# Fitting a nanobody to a helix and loop surface of TrpI

A surface that mixes exposed hydrophobic side chains with charged groups and open backbone poses a double problem: a binder must cover the greasy parts without stranding polar atoms away from water. This site on TrpI, an HTH-type transcriptional regulator from Alphaproteobacteria, was such a surface. All structures here were computer models, and every effect on binding was predicted from them rather than measured.

Target sequence: MAVAPPRPKGPPLNALRAFEAAARLGSFSLAALELNVSPGAVAQHVKAIELWAGASLFERHAQGVRLNQIGERVLPDFEAAFDLLADASRKLRLAAAPSEIRIAALPSVAQLWLSPRLPKIRRVIP

Starting nanobody: QVQLQESGGGLVQAGGSLRLSCAASGSVDDDDLMGWYRQAPGKQREFVAISIVGRTDYAGSVKGRFTISRDNAKNTVYLQMNSLEPEDTAVYYCNVEEWWGSYWGQGTQVTVSA

The two are predicted to dock like this:
């Protein structure tokens, strides 16, 4: 069986997650809480992405950590990427939900509008 | 799934040297983060060394004494430990972080006697 070519290589996904969360939240501790890891693990992952990139992305600051110019320039792209991933995951959950649950949540007027479009939903609910 | 096997631990006298190895069951490449951590009894696991894309970083306590290196053809990372001190006594763990996952070895004991 032929194997599809692998996706382009990048840094570890956990390092990208740690960078995005720490940058968005402005805090390694808050990122650690969101990701359910220790603050040391977040710091280590941030270091990994900085080594991978060959550049620092944060500055040390009296009040914690702050993005530098490189970090600020790239953060919107990573925020958008993780937002799209979350949206795709939500759409998957909705598509996998039983048809009865989706229909029962609709007002009666919306169901009338949808009636010509629903023959496929009946096959899922006996 | 990547499985990691550490080897090379043991008992040495202060001032001695050891070389740790960690073999990965799957392919690794330059974009994969490989590293070493250690945990002494009653202490938290601490960072020792990491390598990614030909770059390295070390804990301050081991700089100049420890060297991380890797052989991607053998899917193996090494930690050369020189000028060992009793304070280096710990279980040493190998870690691989790749795009999809994070993997840890079972650990190898290093004991440095005075």
């Amino acid at each position: 069986m032929a194997v599809a070519p692998p996706r382009p290589k990048g840094p570890p996904l956990n390092a990208l997650r740690a960078f995005e969360a720490a940058a968005r939240l402005g805090s390694f501790s808050l990122a650690a809480l969101e990701l359910n890891v220790s603050p040391g693990a977040v710091a280590q992952h941030v270091k990994a992405i900085e080594l991978w990139a060959g550049a620092s992305l944060f500055e040390r600051h009296a009040q914690g950590v702050r993005l530098n110019q490189i970090g600020e320039r790239v953060l919107p792209d990573f925020e958008a990427a993780f937002d799209l991933l979350a949206d795709a995951s939500r759409k998957l959950r909705l598509a996998a939900a039983p048809s009865e649950i989706r229909i029962a949540a609709l007002p009666s007027v919306a169901q009338l509008w949808l009636s010509p479009r629903l023959p496929k939903i009946r096959r899922v609910i006996p | 799934q990547v499985q990691l096997q550490e080897s090379g631990g043991g008992l040495v006298q202060a001032g001695g040297s050891l070389r740790l190895s960690c073999a990965a069951s799957g392919s690794v490449d330059d974009d994969d983060l490989m590293g070493w951590y250690r945990q002494a009894p009653g202490k938290q696991r601490e960072f020792v060394a990491i390598s990614i894309v030909g770059r390295t970083d070390y804990a301050g306590s081991v700089k100049g004494r420890f060297t991380i290196s890797r052989d991607n053809a053998k899917n193996t990372v090494y930690l050369q430990m020189n000028s060992l001190e009793p304070e280096d006594t710990a279980v040493y763990y190998c870690n691989v972080e790749e795009w999809w996952g994070s993997y840890w070895g079972q650990g190898t004991q290093v004991t440095v006697s005075a």

Residues are numbered sequentially along each chain, not by an antibody scheme.

Initially, the nanobody's CDR2 covered target Leu51 and Trp52, while CDR1 reached target Lys9, Gly10, Ala48 and Trp52. In CDR3, Trp99 lay against target Leu13 and Leu16 and shared a main-chain hydrogen bond with Leu13. Each variant was built from the baseline, the best design at that point, and compared with it.

## Contacts along the target helix

The first variant, L33D+D57P, changed binder Leu33, which rested on target Ala48, and binder Asp57, which lay against target Lys47. Predicted binding was far weaker, and the baseline stayed. No reliable bound arrangement emerged. Burying a carboxylate beside alanine is costly, and proline may have distorted CDR2, but their effects could not be separated.

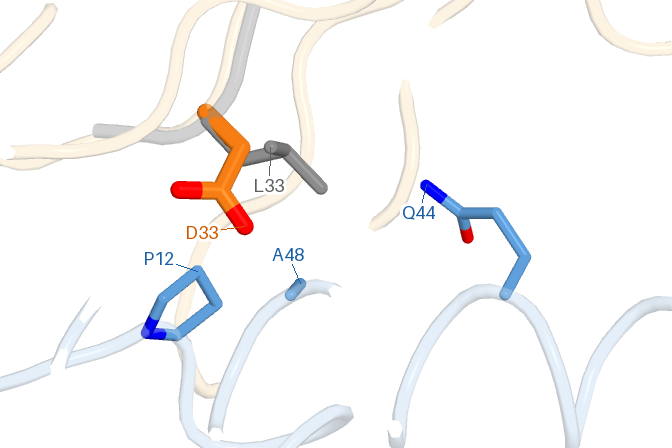
L33D laid onto the baseline pose, with the old side chain gray, the new one orange, and target Pro12, Gln44 and Ala48 blue. Throughout, dashed lines are the polar contacts of just the one model drawn; only those that persist from model to model count as bonds in the text.

L33I+R55K altered the same leucine along with CDR2 Arg55, which hydrogen-bonded to the backbone of target Leu51 and Trp52 and touched Leu51 and Gly54. Predicted binding was essentially unchanged, so neither change was kept. Ile33 reached target Pro12 as well as Ala48, while Lys55 retained only the Leu51 interactions. Binder Glu97 gained a hydrogen bond to target His45, and Trp99 met target Gly10. Both replacements apparently preserved enough of the original chemistry.

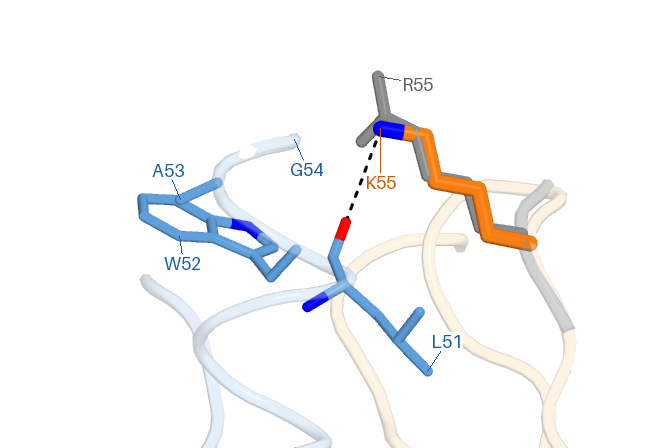
R55K beside target Leu51, Trp52, Ala53 and Gly54.

## The rim and the polar contacts

T56S+E98Q involved two peripheral residues: CDR2 Thr56 grazed target Leu51, and CDR3 Glu98 brushed target Pro12 and Leu13. The pair was predicted to stabilize the complex and became the baseline. Both new residues remained peripheral. Binder Trp99 gained contact with target Gly10 as Asp31 lost it, and Arg55 left target Gly54. Removing a charge at the rim may have helped, but the contacts gave no clear explanation.

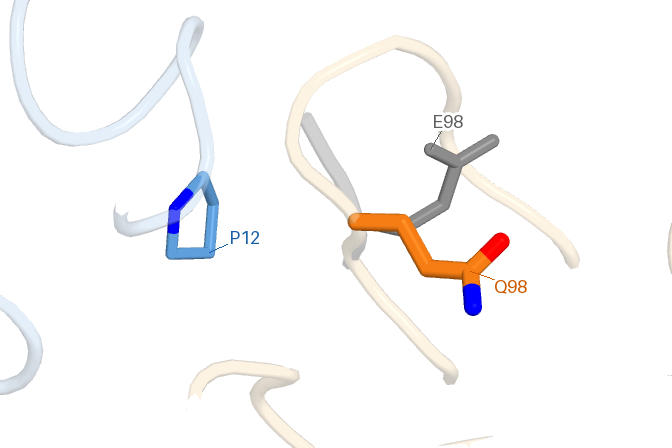
E98Q beside target Pro12.

D31F+R55L+E97H replaced a polar residue in each CDR. Asp31 had hydrogen-bonded to target Trp52 and Arg55 to the target Leu51 backbone, while Glu97 lay against target Pro12 and His45. The variant underperformed severely in silico and was dropped. It could not be placed on the target with confidence. Phenylalanine and leucine side chains cannot supply those hydrogen bonds, which plausibly contributed.

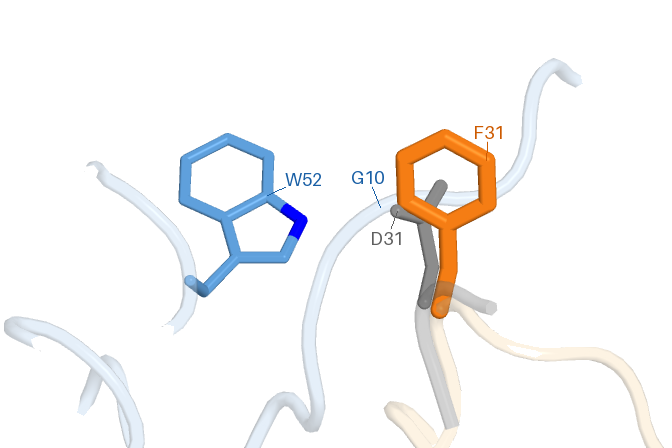
D31F superposed on the baseline pose, near target Gly10 and Trp52.

## Around target Ala48, Leu51 and Trp52

I50V removed one methyl group from a CDR2 residue that pressed against target Lys47 and Leu51. This was predicted to destabilize the complex greatly, and isoleucine stayed. Val50 only skimmed Leu51, and a new salt bridge between binder Asp57 and target Lys47 did not compensate. The position appeared to need isoleucine's full reach to maintain close hydrophobic packing.

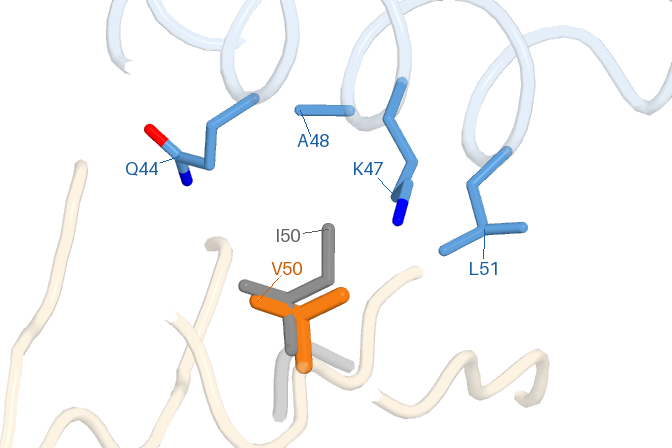
I50V with target Gln44, Lys47, Ala48 and Leu51.

D31T+R55P+D57F changed the binder's hydrogen-bond partners for target Trp52 and Leu51, together with Asp57 beside target Lys47. Predicted binding fell steeply, leaving the baseline in place. Modelling found no convincing complex. Proline lacks arginine's hydrogen-bond donors, and two carboxylates had been removed near a lysine-bearing surface, so several causes were possible.

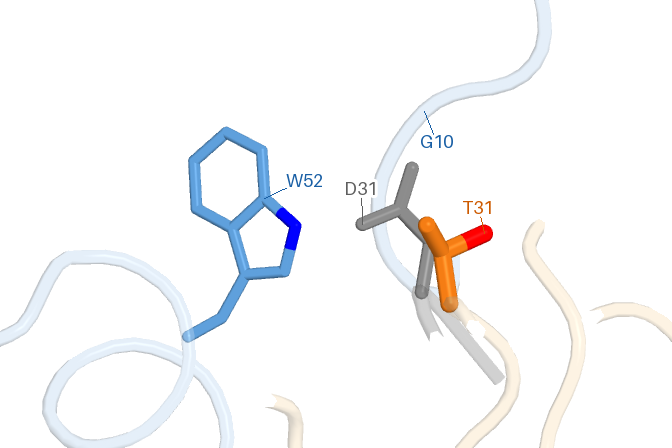
D31T laid onto the baseline pose, with target Gly10 and Trp52.

L33V+S56N shortened the CDR1 leucine over target Ala48 and enlarged the CDR2 serine at the edge of target Leu51. The combination was expected to hurt badly and was discarded. Its binding geometry was uncertain. Because isoleucine had been tolerated at position 33, valine may simply have been too short, although Asn56 could also have been responsible.

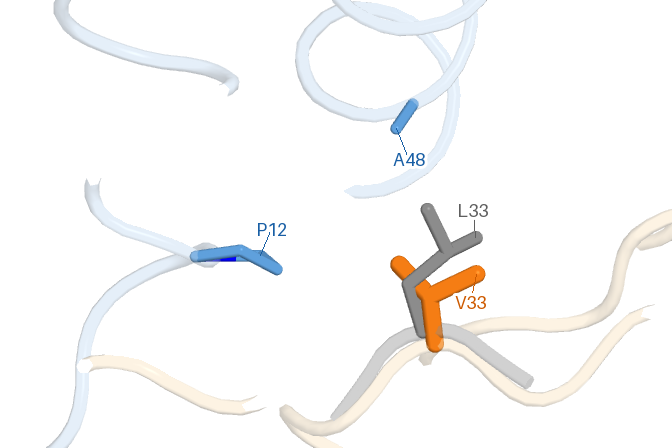
L33V near target Pro12 and Ala48.

V53A trimmed a CDR2 side chain that leaned on target Trp52. It outperformed the baseline in silico and was carried forward. Binder Ala53 still touched the tryptophan, while Asp31 regained target Gly10 and Arg55 regained target Gly54. The smaller residue probably let the neighboring loops settle more closely around the bulky indole ring.

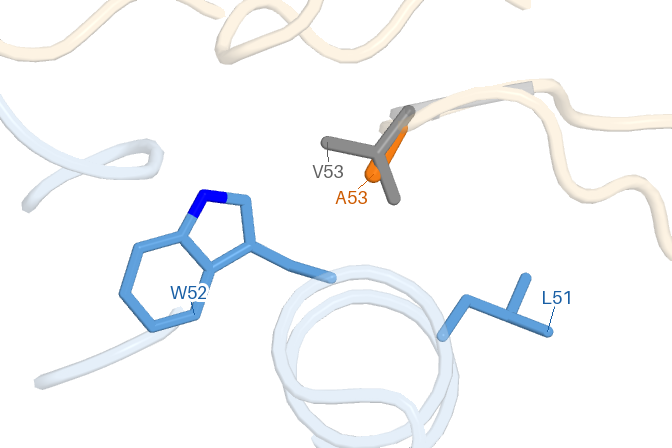
V53A beside target Leu51 and Trp52.

In I50D+I52L+W100Q, the original binder residues had covered target Leu51 (Ile50), Leu51 and Trp52 (Ile52), and Lys9 (CDR3 Trp100). Much weaker binding was predicted, and the baseline stood. No dependable pose was obtained. A charge in the hydrophobic center was a likely cause, given the sensitivity of position 50, but the other changes were not tested alone.

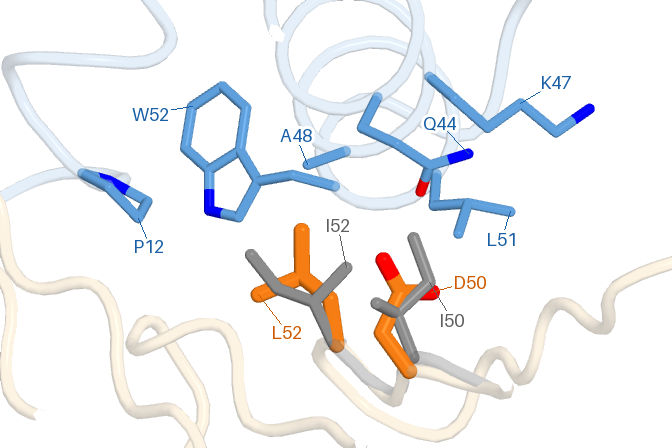
I52L and I50D superposed on the baseline pose, with target Pro12, Gln44, Lys47, Ala48, Leu51 and Trp52.

## The CDR1 carboxylates and the helix terminus

D29E+I50L+R55P altered CDR1 Asp29, which formed a salt bridge with target Lys9, and two CDR2 partners of target Leu51, Ile50 and Arg55. The set was predicted to be strongly destabilizing and was not adopted. The model left its placement unresolved. Proline would have removed arginine's hydrogen bond, and leucine's different branching may have fitted position 50 poorly.

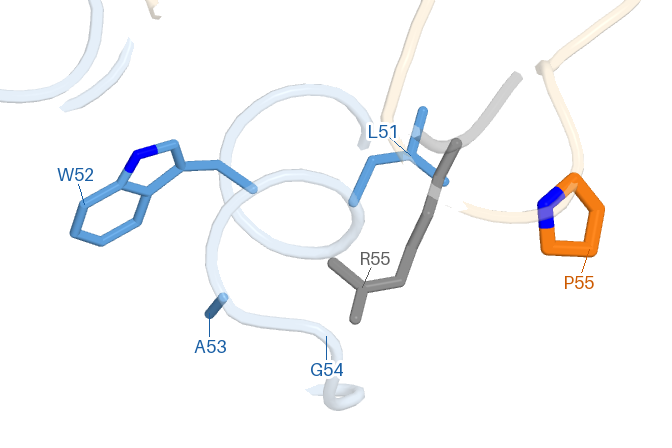
R55P laid onto the baseline pose, beside target Leu51, Trp52, Ala53 and Gly54.

D31E lengthened the CDR1 residue that touched target Gly10 and hydrogen-bonded to target Trp52. Predicted binding was weaker, so aspartate remained. Glu31 kept the hydrogen bond but lost Gly10, while binder Ile52 picked up target Pro12. With charge unchanged, the longer and more flexible side chain probably made the same bond at a greater cost.

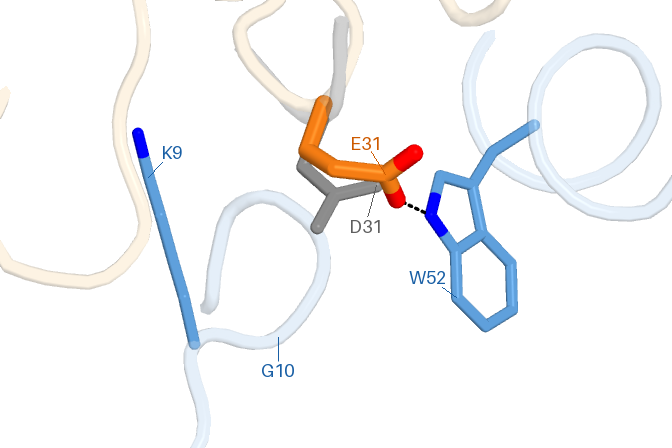
D31E with target Lys9, Gly10 and Trp52.

D32P+R55Y+S56A replaced CDR1 Asp32, another salt-bridge partner of target Lys9, along with binder Arg55 at target Leu51 and Gly54 and its lightly engaged neighbor Ser56. This variant fell far below the baseline in silico and was set aside. No credible docking resulted. Loss of the salt bridge, loss of arginine's hydrogen bond or strain from proline could each have mattered.

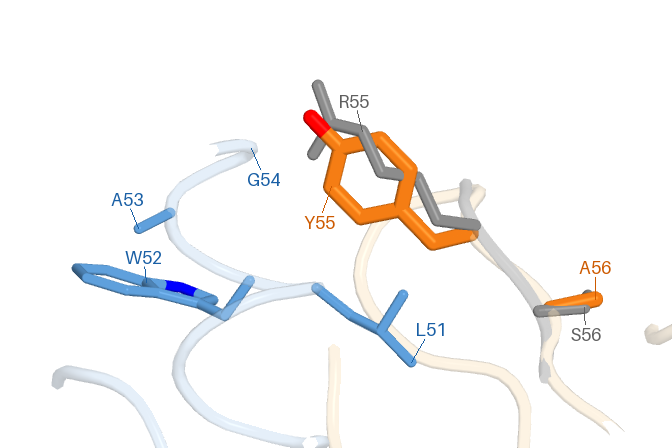
R55Y and S56A superposed on the baseline pose, near target Leu51, Trp52, Ala53 and Gly54.

D32N+R55Y put a neutral amide in place of the same Lys9 partner and again exchanged binder Arg55 for tyrosine. It too was expected to hurt greatly, and the baseline held. The complex was again poorly defined. Proline and the Ser56 change were thus unnecessary for a large loss, though the roles of positions 32 and 55 remained entangled.

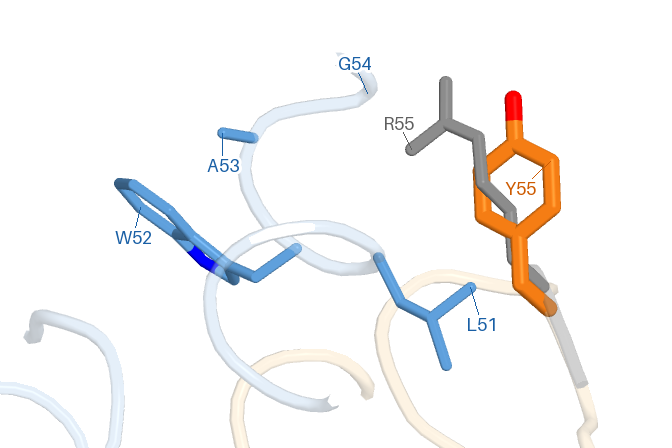
R55Y with target Leu51, Trp52, Ala53 and Gly54.

## CDR1 and CDR3 around target Pro12

V28I+M34A+S102N lay mostly outside the interface: CDR1 Val28 and Met34 had no persistent target contact, and CDR3 Ser102 only grazed target Asn14. Predicted binding was stronger, and all three changes entered the baseline. None of the new residues consistently touched the target. Binder Leu33 gained target Pro12, while Trp100 lost target Lys9. An indirect adjustment of loop shape was plausible, but no single change could be credited.

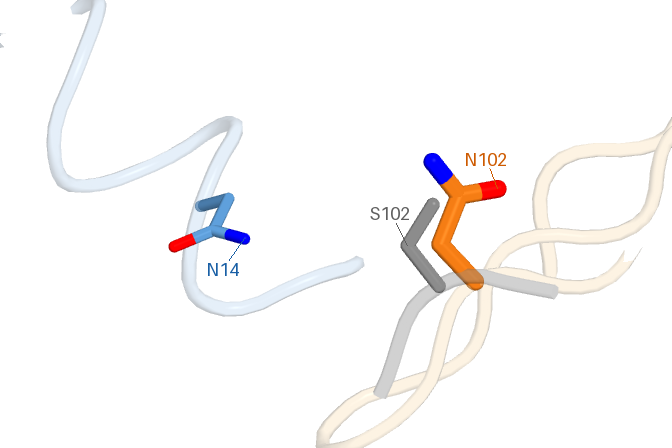
S102N near target Asn14.

E97Q neutralized the CDR3 glutamate that lay against target Pro12 and His45 and hydrogen-bonded to the histidine. The variant underperformed in silico, and glutamate was retained. Gln97 kept only the Pro12 contact. Since the two side chains are similar in size, the carboxylate was probably the better partner for the imidazole ring.

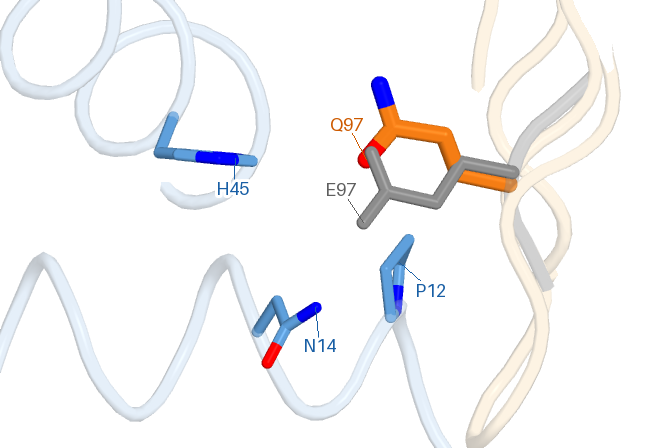
E97Q with target Pro12, Asn14 and His45.

L33E introduced a carboxylate where binder Leu33 spanned target Pro12 and Ala48. It was predicted to destabilize the complex severely and was rejected. No trustworthy bound structure was found. Neither nonpolar target residue could repay the cost of dehydrating a charge, an explanation that also fitted the earlier variant containing L33D.

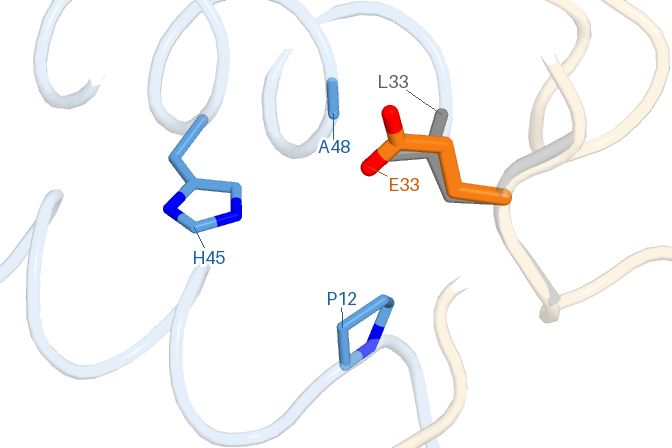
L33E laid onto the baseline pose, with target Pro12, His45 and Ala48.

## The assembled interface

The best design carried V28I+M34A+V53A+T56S+E98Q+S102N. Its interface was modelled with confidence, and its predicted binding was far stronger than that of the starting nanobody.

Final nanobody: QVQLQESGGGLVQAGGSLRLSCAASGSIDDDDLAGWYRQAPGKQREFVAISIAGRSDYAGSVKGRFTISRDNAKNTVYLQMNSLEPEDTAVYYCNVEQWWGNYWGQGTQVTVSA

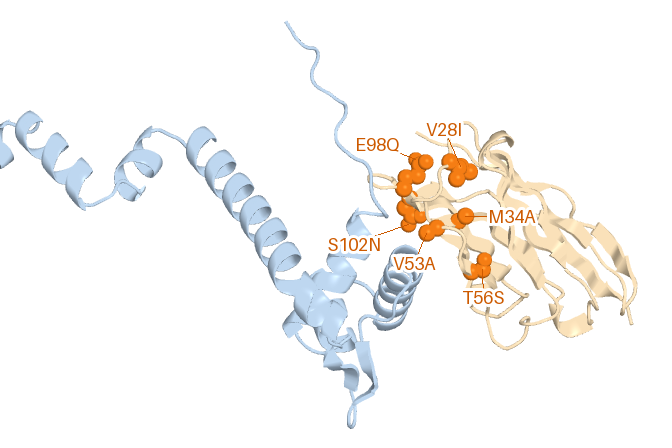
The final complex, with the target pale blue, the binder pale orange and side chains that differ from the start as orange spheres.

The predictions favored a closely fitted hydrophobic center: binder Ile50 on target Leu51, Ile52 across target Ala48, Leu51 and Trp52, and a leucine-sized nonpolar residue at position 33 over target Pro12 and Ala48. At binder position 53, alanine was preferred to valine. Binder Trp99 on target Gly10, Leu13 and Leu16, and framework Phe47 on target Gln44, extended the interface but were never varied.

Around that center, the predictions favored a short carboxylate at binder position 31 for target Trp52 and glutamate at 97 for target His45. A long hydrogen-bond donor at 55 appeared to suit the target Leu51 backbone, although that position, like Asp32 and Asp57, was changed only in combinations. The changes to avoid were a negative charge at 33, a shorter side chain at 50, a longer one at 31, neutralization at 97, and probably proline or bulky hydrophobic residues at 55. Predicted gains came from trimming position 53 and adjusting the periphery while the central contacts stayed intact.